Residue replacements in a nanobody against a bacterial PIN-family protein

The target was a bacterial PIN-family protein, the putative toxin of a toxin-antitoxin system. The site was mostly helical, combining aromatic and aliphatic side chains with both acidic and basic ones. All structures and outcomes reported here are a model's predictions, plausible but untested by experiment.

Target sequence: MKAVLDTSVLVSGIFWGGQPLKLLELWKKDEIDLLASESILDEYLRTIHRLAQQANRLDLYRAWALMLPSRLRLVTVKKSFKLCRDHDDDMFIDCAISGKAHYIVTGDRDLLVLKQVMSVRIADVKNFLLLI

Starting nanobody sequence: QVKLQQSGGGLVQPGGSLRLSCAASESIENANIVGWYRQAPGNQRELVATIISDDLINYADSVKGRFTISRDNAKNTVYLQMNNLEPGDTAVYYCNLQRIISSRRTAEYWGQGTQVTVSS

Backbone model:
């Protein structure tokens, strides 16, 4: 099972727990593969850094900065499909298509309304976990 | 739009305690940073406390050990327990919610403000 996470799902698992944390635990057990492009990884690291600063826990950022590049399946994006109103959201679709992901996992309603792009399904965390 | 409804302020003597509440109209469980700020007359608004999760809490140095921030996700409510109050704690207290949408987008919401007065 290959998936691309939007940034809010990843950081929710890291900082808030709950169902997003359960998804990250499956990833740690190698039960799912998480794909990311360079642009997505950069956004992950910047967002984790900002949240860790606000919590005065830069040690947490340093741990994830070492782990993410080694554990994510990195994808080279060759084409942007420019499907979203917000260009920042296109990178998740572009990565998912280039990497042949089965899912994009997101809480963003602008992405969820698409339901599917080519062979890639778009789901929230709860529905994704029910399907695997 | 998230609405934040505050309660619990008032007048208290030095050494006393108050508990402030901030009820959100939507879930505060994931991807939300909730905090308390205060503003005394003639001063800029300053951070008092923030909570990301139960293990990720930050306090201003002036309130450490006296104030405790907490949340109840079932009630979508954040609390500020203020103990051993001092006259310097007199201010209007505001709750703040930052909702993380992406690395570039954060929605920010403010409560209406609650007066806390510490005086004999």
């Amino acid at each position: 099972m290959k998936a691309v996470l939007d940034t809010s799902v990843l950081v929710s698992g890291i900082f808030w727990g709950g169902q997003p944390l359960k998804l990250l635990e499956l990833w740690k057990k190698d039960e799912i593969d998480l794909l990311a492009s360079e642009s997505i990884l950069d956004e992950y690291l910047r967002t984790i850094h900002r949240l860790a600063q606000q919590a005065n826990r830069l040690d947490l950022y340093r741990a994830w900065a070492l782990m993410l590049p080694s554990r994510l399946r990195l994808v080279t994006v060759k084409k942007s499909f420019k499907l979203c109103r917000d260009h920042d959201d296109d990178m998740f679709i572009d990565c998912a298509i280039s990497g042949k992901a089965h899912y994009i996992v997101t809480g963003d309603r602008d992405l969820l309304v698409l339901k599917q792009v080519m062979s890639v399904r778009i789901a929230d965390v709860k529905n994704f976990l029910l399907l695997i | 739009q998230v609405k934040l409804q505050q309660s619990g302020g008032g007048l208290v003597q030095p050494g006393g305690s108050l508990r402030l509440s901030c009820a959100a109209s939507e879930s505060i469980e994931n991807a939300n940073i909730v905090g308390w700020y205060r503003q005394a007359p003639g001063n800029q608004r300053e951070l008092v406390a923030t909570i990301i999760s139960d293990d990720l809490i930050n306090y201003a140095d002036s309130v450490k050990g006296r104030f405790t921030i907490s949340r109840d996700n079932a009630k979508n409510t954040v609390y500020l327990q203020m103990n051993n109050l001092e006259p310097g704690d007199t201010a209007v207290y505001y709750c703040n919610l930052q909702r993380i949408i992406s690395s570039r987008r954060t929605a920010e919401y403010w409560g209406q403000g609650t007066q806390v007065t510490v005086s004999s």

Residues are numbered sequentially along each chain, without an antibody numbering scheme. In the starting complex, the nanobody's CDR2 loop lay against target Phe15, Trp16, Leu51 and Ala55, while CDR3 reached target Glu43, Arg46, Asp86, Asp88 and Asp89. Each mutant was made from the running best, initially the starting nanobody, and compared with it.

Changing leucine 56 to glutamate in CDR2 gave a mutant predicted to bind far more weakly. The leucine had rested against target Phe15, Ala55 and Arg57, whereas the mutant could not be placed reliably. A charge was probably ill suited to this partly nonpolar surface, despite the nearby arginine.

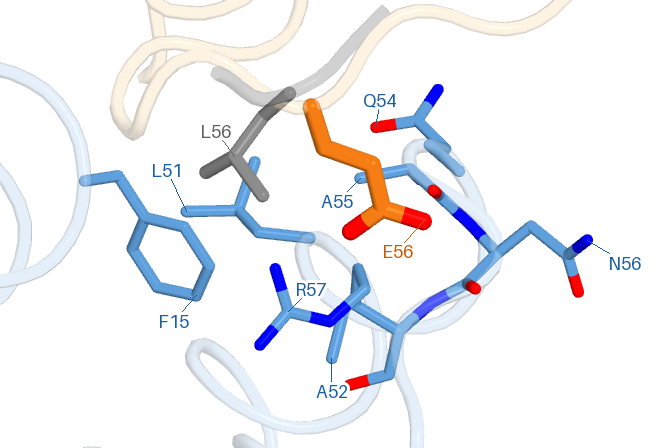
Leucine 56 to glutamate near target Phe15, Ala55 and Arg57, with the old side chain gray, the new one orange and target residues blue. The close-ups each come from a single predicted structure, whose polar contacts are dashed; some don't hold up in repeat predictions, and the text doesn't count them.

With isoleucine 52 to tyrosine, also in CDR2, the nanobody was predicted to bind more tightly and became the running best. Tyrosine preserved the packing against target Phe15, Trp16, Leu51 and Ala55 and the main-chain hydrogen bond to Trp16, and added a hydrogen bond to the backbone of Leu51. A broad ring tipped with a hydroxyl apparently suited this patch, although binder Ile33 and Arg104 lost some packing.

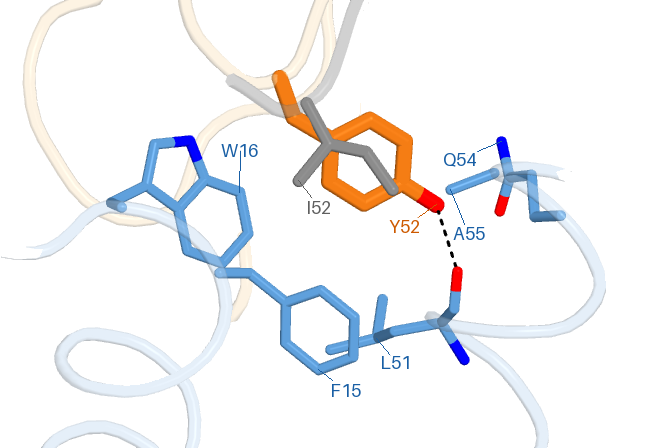
Isoleucine 52 to tyrosine among target Phe15, Trp16, Leu51 and Ala55.

Leucine 56 to isoleucine, combined with serine 103 to aspartate in CDR3, tightened predicted binding, and both replacements were carried forward. Binder Ser103 had hydrogen-bonded to target Glu43. The aspartate sat near that like charge, but formed a salt bridge with target Arg46 and bonded through its backbone to target Thr47 and Arg50. Binder Ile56 kept contact with target Phe15 but not Ala55. The new polar bonds offered a likely explanation, though neither replacement was tested alone.

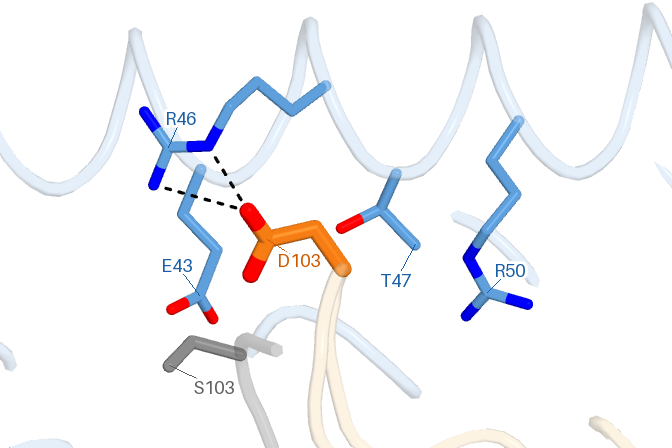
Serine 103 to aspartate beside target Glu43, Arg46, Thr47 and Arg50.

A mutant carrying glutamate 29 to serine in CDR1 and isoleucine 101 to glutamate in CDR3 was predicted to bind far more weakly. No dependable bound arrangement emerged. Binder Glu29 had only grazed target Trp16, as binder Ile101 had target Thr7 and Ser8, so the old contacts did not explain so large a loss.

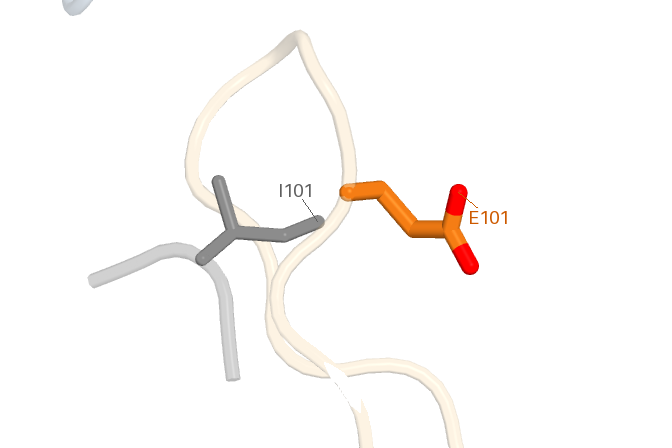
Isoleucine 101 to glutamate, with no target residue near enough to draw.

Predicted binding was much weaker with tyrosine 52 to alanine and isoleucine 56 to valine, and the nanobody's placement became uncertain. Alanine lacked the ring that had covered the target's nonpolar patch, and valine shortened the side chain that had met target Phe15. Together they probably removed too much packing surface.

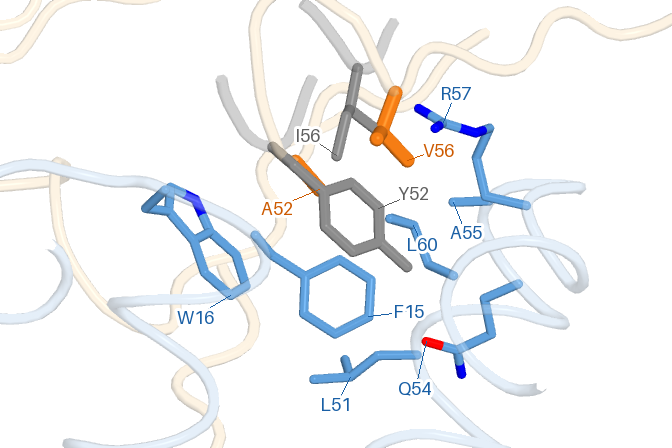
Tyrosine 52 to alanine and isoleucine 56 to valine near target Phe15, Trp16, Leu51 and Ala55.

After the replacement of isoleucine 100 to tyrosine in CDR3, the nanobody was predicted to bind far more weakly. The isoleucine had lain against target Leu51, and the mutant yielded no trustworthy complex. There may have been too little room for a larger, partly polar ring.

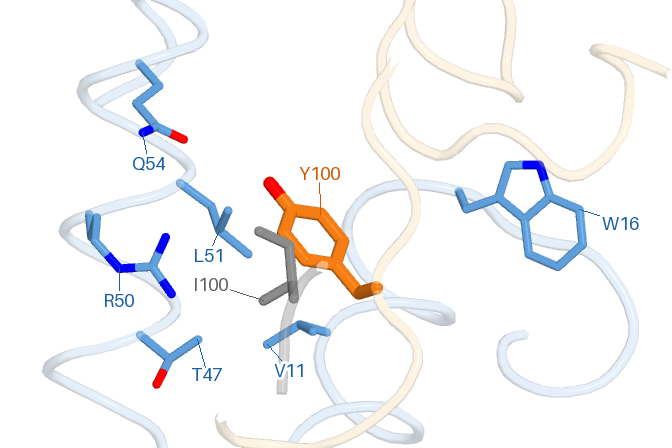
Isoleucine 100 to tyrosine near target Trp16, Thr47, Arg50 and Leu51.

Tyrosine 52 to leucine weakened predicted binding, so the tyrosine stayed. Leucine still met target Phe15, Trp16 and Ala55, but lost the packing against Leu51 and the hydrogen bonds to the backbones of Leu51 and Ala55. Hydrophobicity alone seemed unable to substitute for the tyrosine's reach and hydroxyl.

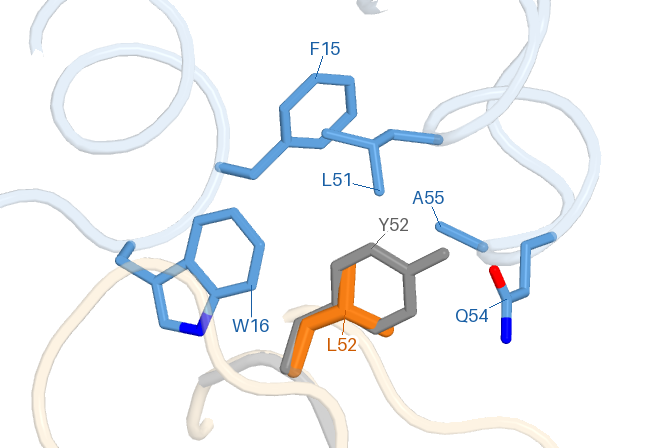
Tyrosine 52 to leucine among target Phe15, Trp16, Leu51 and Ala55.

The mutant with asparagine 32 to threonine in CDR1 was predicted to bind more tightly and took over as the running best. Both residues made the same main-chain hydrogen bond to target Trp16, but the backbone of neighbouring binder Ala31 gained one to target Ser12. The branched threonine may have acted indirectly, by settling the loop.

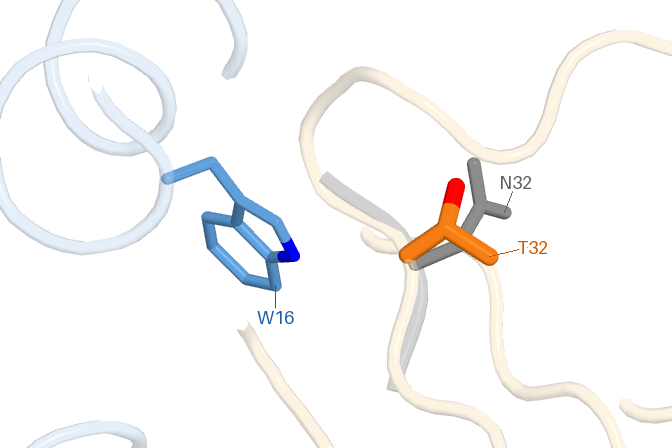
Asparagine 32 to threonine beside target Trp16.

Aspartate 54 to glutamate in CDR2 and glutamine 98 to glutamate in CDR3 together gave tighter predicted binding, and both were retained. Binder Gln98 had merely brushed target Gln54, whereas the glutamate formed a salt bridge with target Arg50. Binder position 54 had no lasting contact before or after. The new charge pair was the more evident explanation, although its contribution was not isolated.

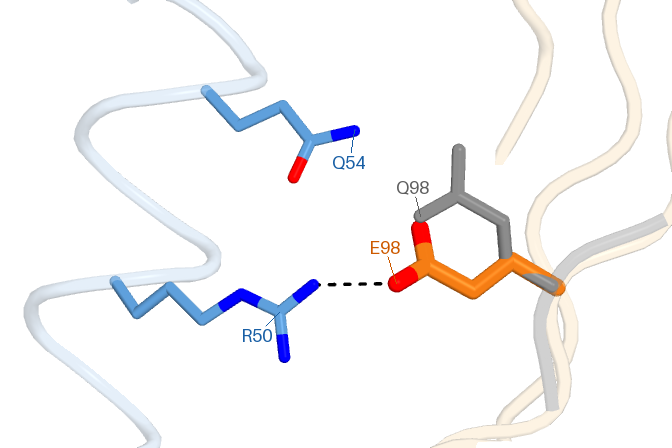
Glutamine 98 to glutamate near target Arg50 and Gln54.

Carrying isoleucine 101 to glutamate as its only new replacement, the nanobody was predicted to bind more weakly. Either side chain made only glancing contact with target Thr7 and Ser8, leaving the cause unclear. The result suggested that this replacement had contributed to the earlier loss with binder Ser29, though the background now differed.

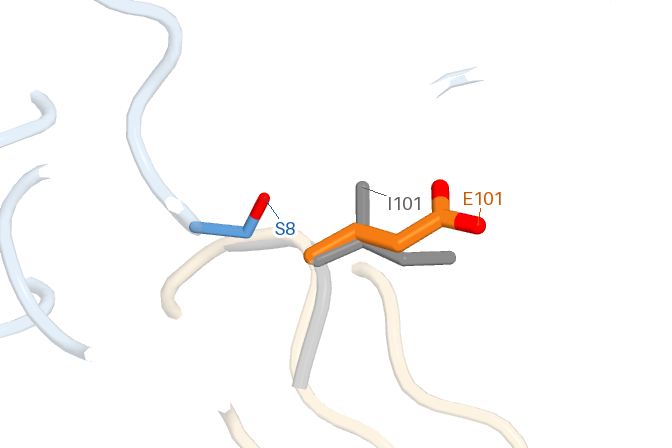
Isoleucine 101 to glutamate near target Ser8.

Pairing tyrosine 52 to leucine with isoleucine 101 to leucine made predicted binding far weaker. Binder Leu52 held on to target Trp16 but lost Phe15, Leu51 and Ala55, while binder Leu101 only skimmed target Thr7, Ser8 and Glu43. The thinner packing agreed with the earlier Leu52 mutant, but the larger drop could not be assigned to either replacement.

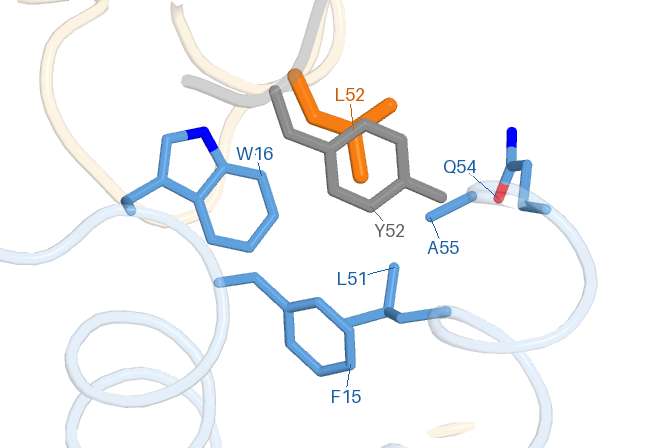
Tyrosine 52 to leucine beside target Phe15, Trp16, Leu51 and Ala55.

With threonine 32 to methionine and aspartate 103 to histidine, the mutant was predicted to bind much more weakly. Methionine kept the main-chain bond to target Trp16. Histidine still touched target Arg46 but lost the salt bridge, along with the packing against target Thr47 and the main-chain bond to target Arg50. This fitted a preference for an acid near those arginines, though the methionine might also have disturbed CDR1.

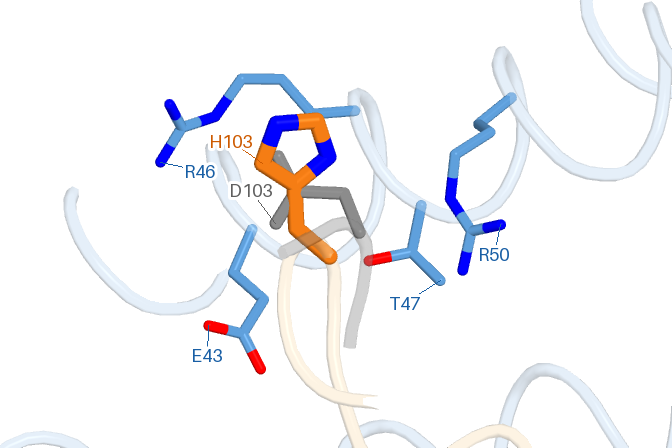
Aspartate 103 to histidine beside target Glu43, Arg46, Thr47 and Arg50.

Aspartate 55 to tryptophan in CDR2 produced a large fall in predicted binding. Both residues scarcely reached target Arg57. Binder Asn58 lost its hydrogen bond to the backbone of target Ala55, while the backbone of binder Ser102 gained one to target Arg50. These shifts explained the fall poorly; an altered loop shape or lost attraction to the target's Arg57 may have contributed.

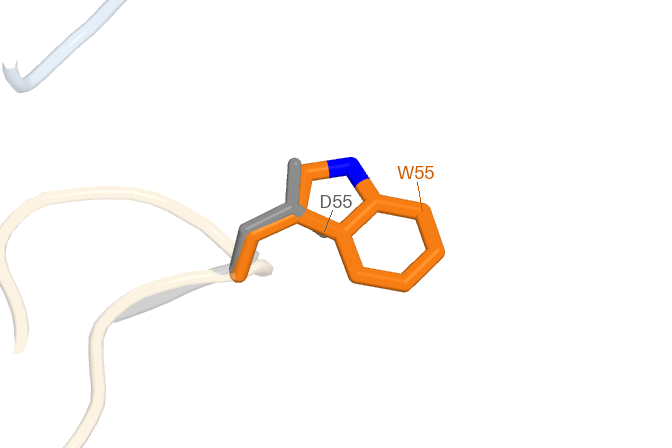
Aspartate 55 to tryptophan, with no target residue close enough to be shown.

A mutant combining asparagine 30 to tyrosine in CDR1 with tyrosine 52 to phenylalanine was predicted to bind about as tightly as the running best, which was kept. Binder Tyr30 extended its packing from target Ser12 and Pro20 to Trp16 and Gly18, and bonded to the backbone of target Gln19. Binder Phe52 kept the ring's packing and added target Gln54, but lost the hydrogen bond to target Leu51. Either gains and losses cancelled, or the ring mattered more than its hydroxyl.

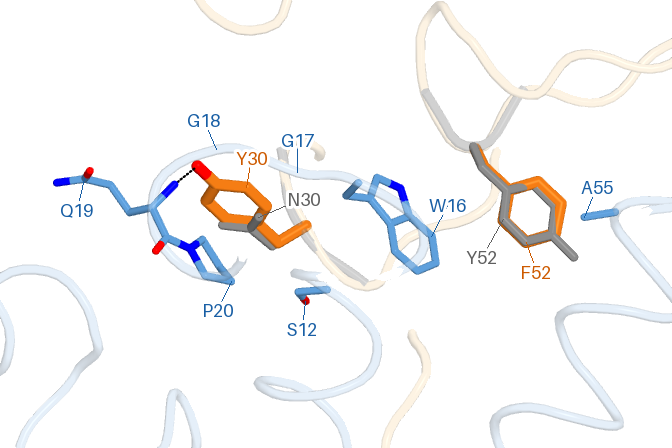
Asparagine 30 to tyrosine and tyrosine 52 to phenylalanine near target Ser12, Trp16, Pro20 and Ala55.

Arginine 104 to lysine in CDR3 left predicted binding essentially unchanged and was not adopted. The arginine had sat near the like charge of target Arg46, and the lysine, also positive, made no persistent contact. Relieving that close approach apparently brought little benefit.

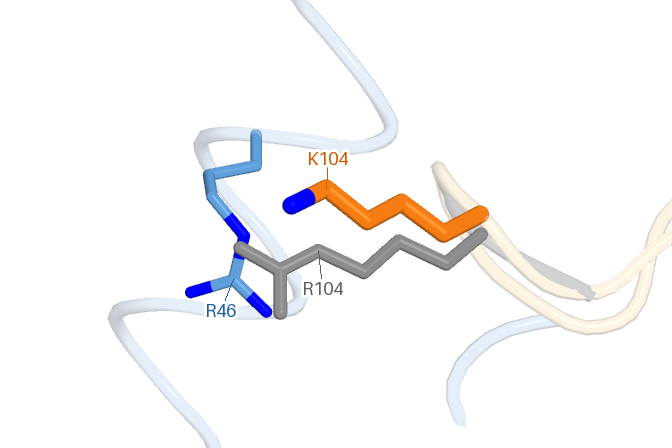
Arginine 104 to lysine near target Arg46.

Changing serine 53 to glutamate in CDR2 gave a nanobody predicted to bind more weakly. Packing against target Trp16 survived, but the hydrogen bond to the backbone of target Phe15 did not, and binder Asn58 shifted its bond from target Ala55 to Gln54. A short hydroxyl side chain probably fitted against this backbone better than a long carboxylate.

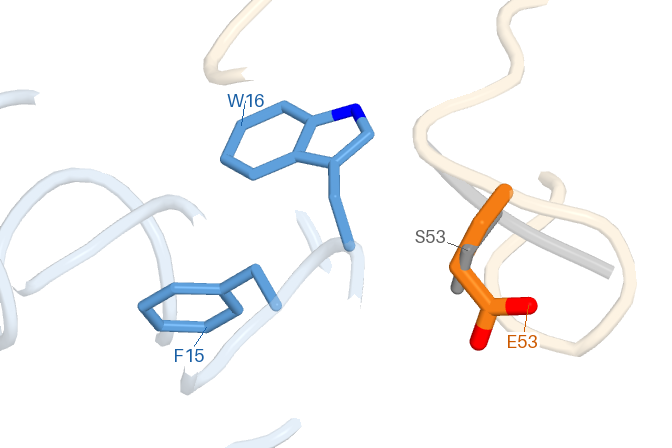
Serine 53 to glutamate beside target Phe15 and Trp16.

Asparagine 30 to glutamine together with tyrosine 52 to isoleucine led to weaker predicted binding. Binder Gln30 gained hydrogen bonds to target Ser12 and the backbone of Gly17. Binder Ile52, however, lost target Phe15 and Leu51, and binder Asn58 lost its bond to target Ala55. In keeping with the earlier comparison of isoleucine and tyrosine, the missing ring probably cost more than the new bonds supplied.

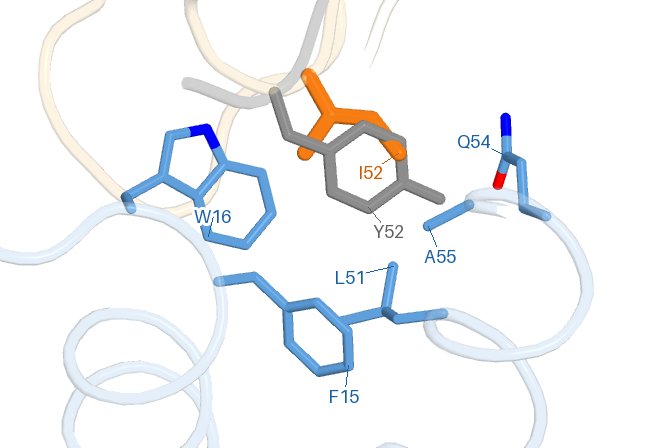
Tyrosine 52 to isoleucine among target Phe15, Trp16, Leu51 and Ala55.

The best design overall differed from the start by Thr32, Tyr52, Glu54, Ile56, Glu98 and Asp103, and was predicted to bind far more tightly, in a confidently modelled complex.

Final nanobody sequence: QVKLQQSGGGLVQPGGSLRLSCAASESIENATIVGWYRQAPGNQRELVATIYSEDIINYADSVKGRFTISRDNAKNTVYLQMNNLEPGDTAVYYCNLERIISDRRTAEYWGQGTQVTVSS

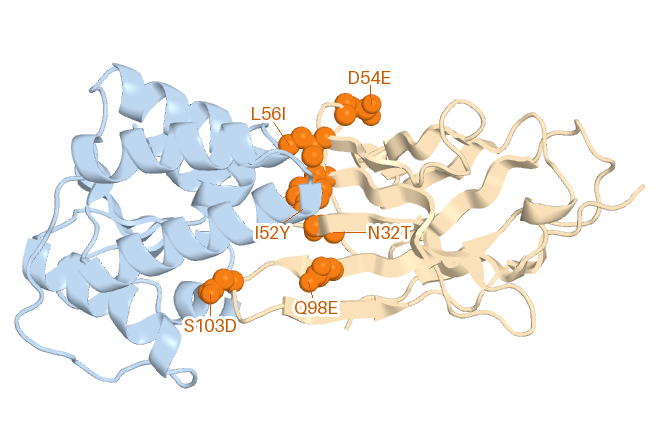
The whole final complex, with the target pale blue, the nanobody pale orange and side chains differing from the start as orange spheres.

Against the target's Phe15, Trp16, Leu51 and Ala55, the predictions favored an aromatic residue at binder position 52, with tyrosine best supported, accompanied by serine at 53 and aliphatic side chains at 56 and 100. Threonine was favored at binder position 32, where CDR1 bonded to the target through its backbone. Designs with acids at binder positions 98 and 103, facing target Arg50 and Arg46, also fared better, and binder Arg105, never varied, paired with target Asp86 and Asp89. In the binder, the predictions argued against small or aliphatic residues at 52, glutamate at 53, 56 or 101, tryptophan at 55 and tyrosine at 100.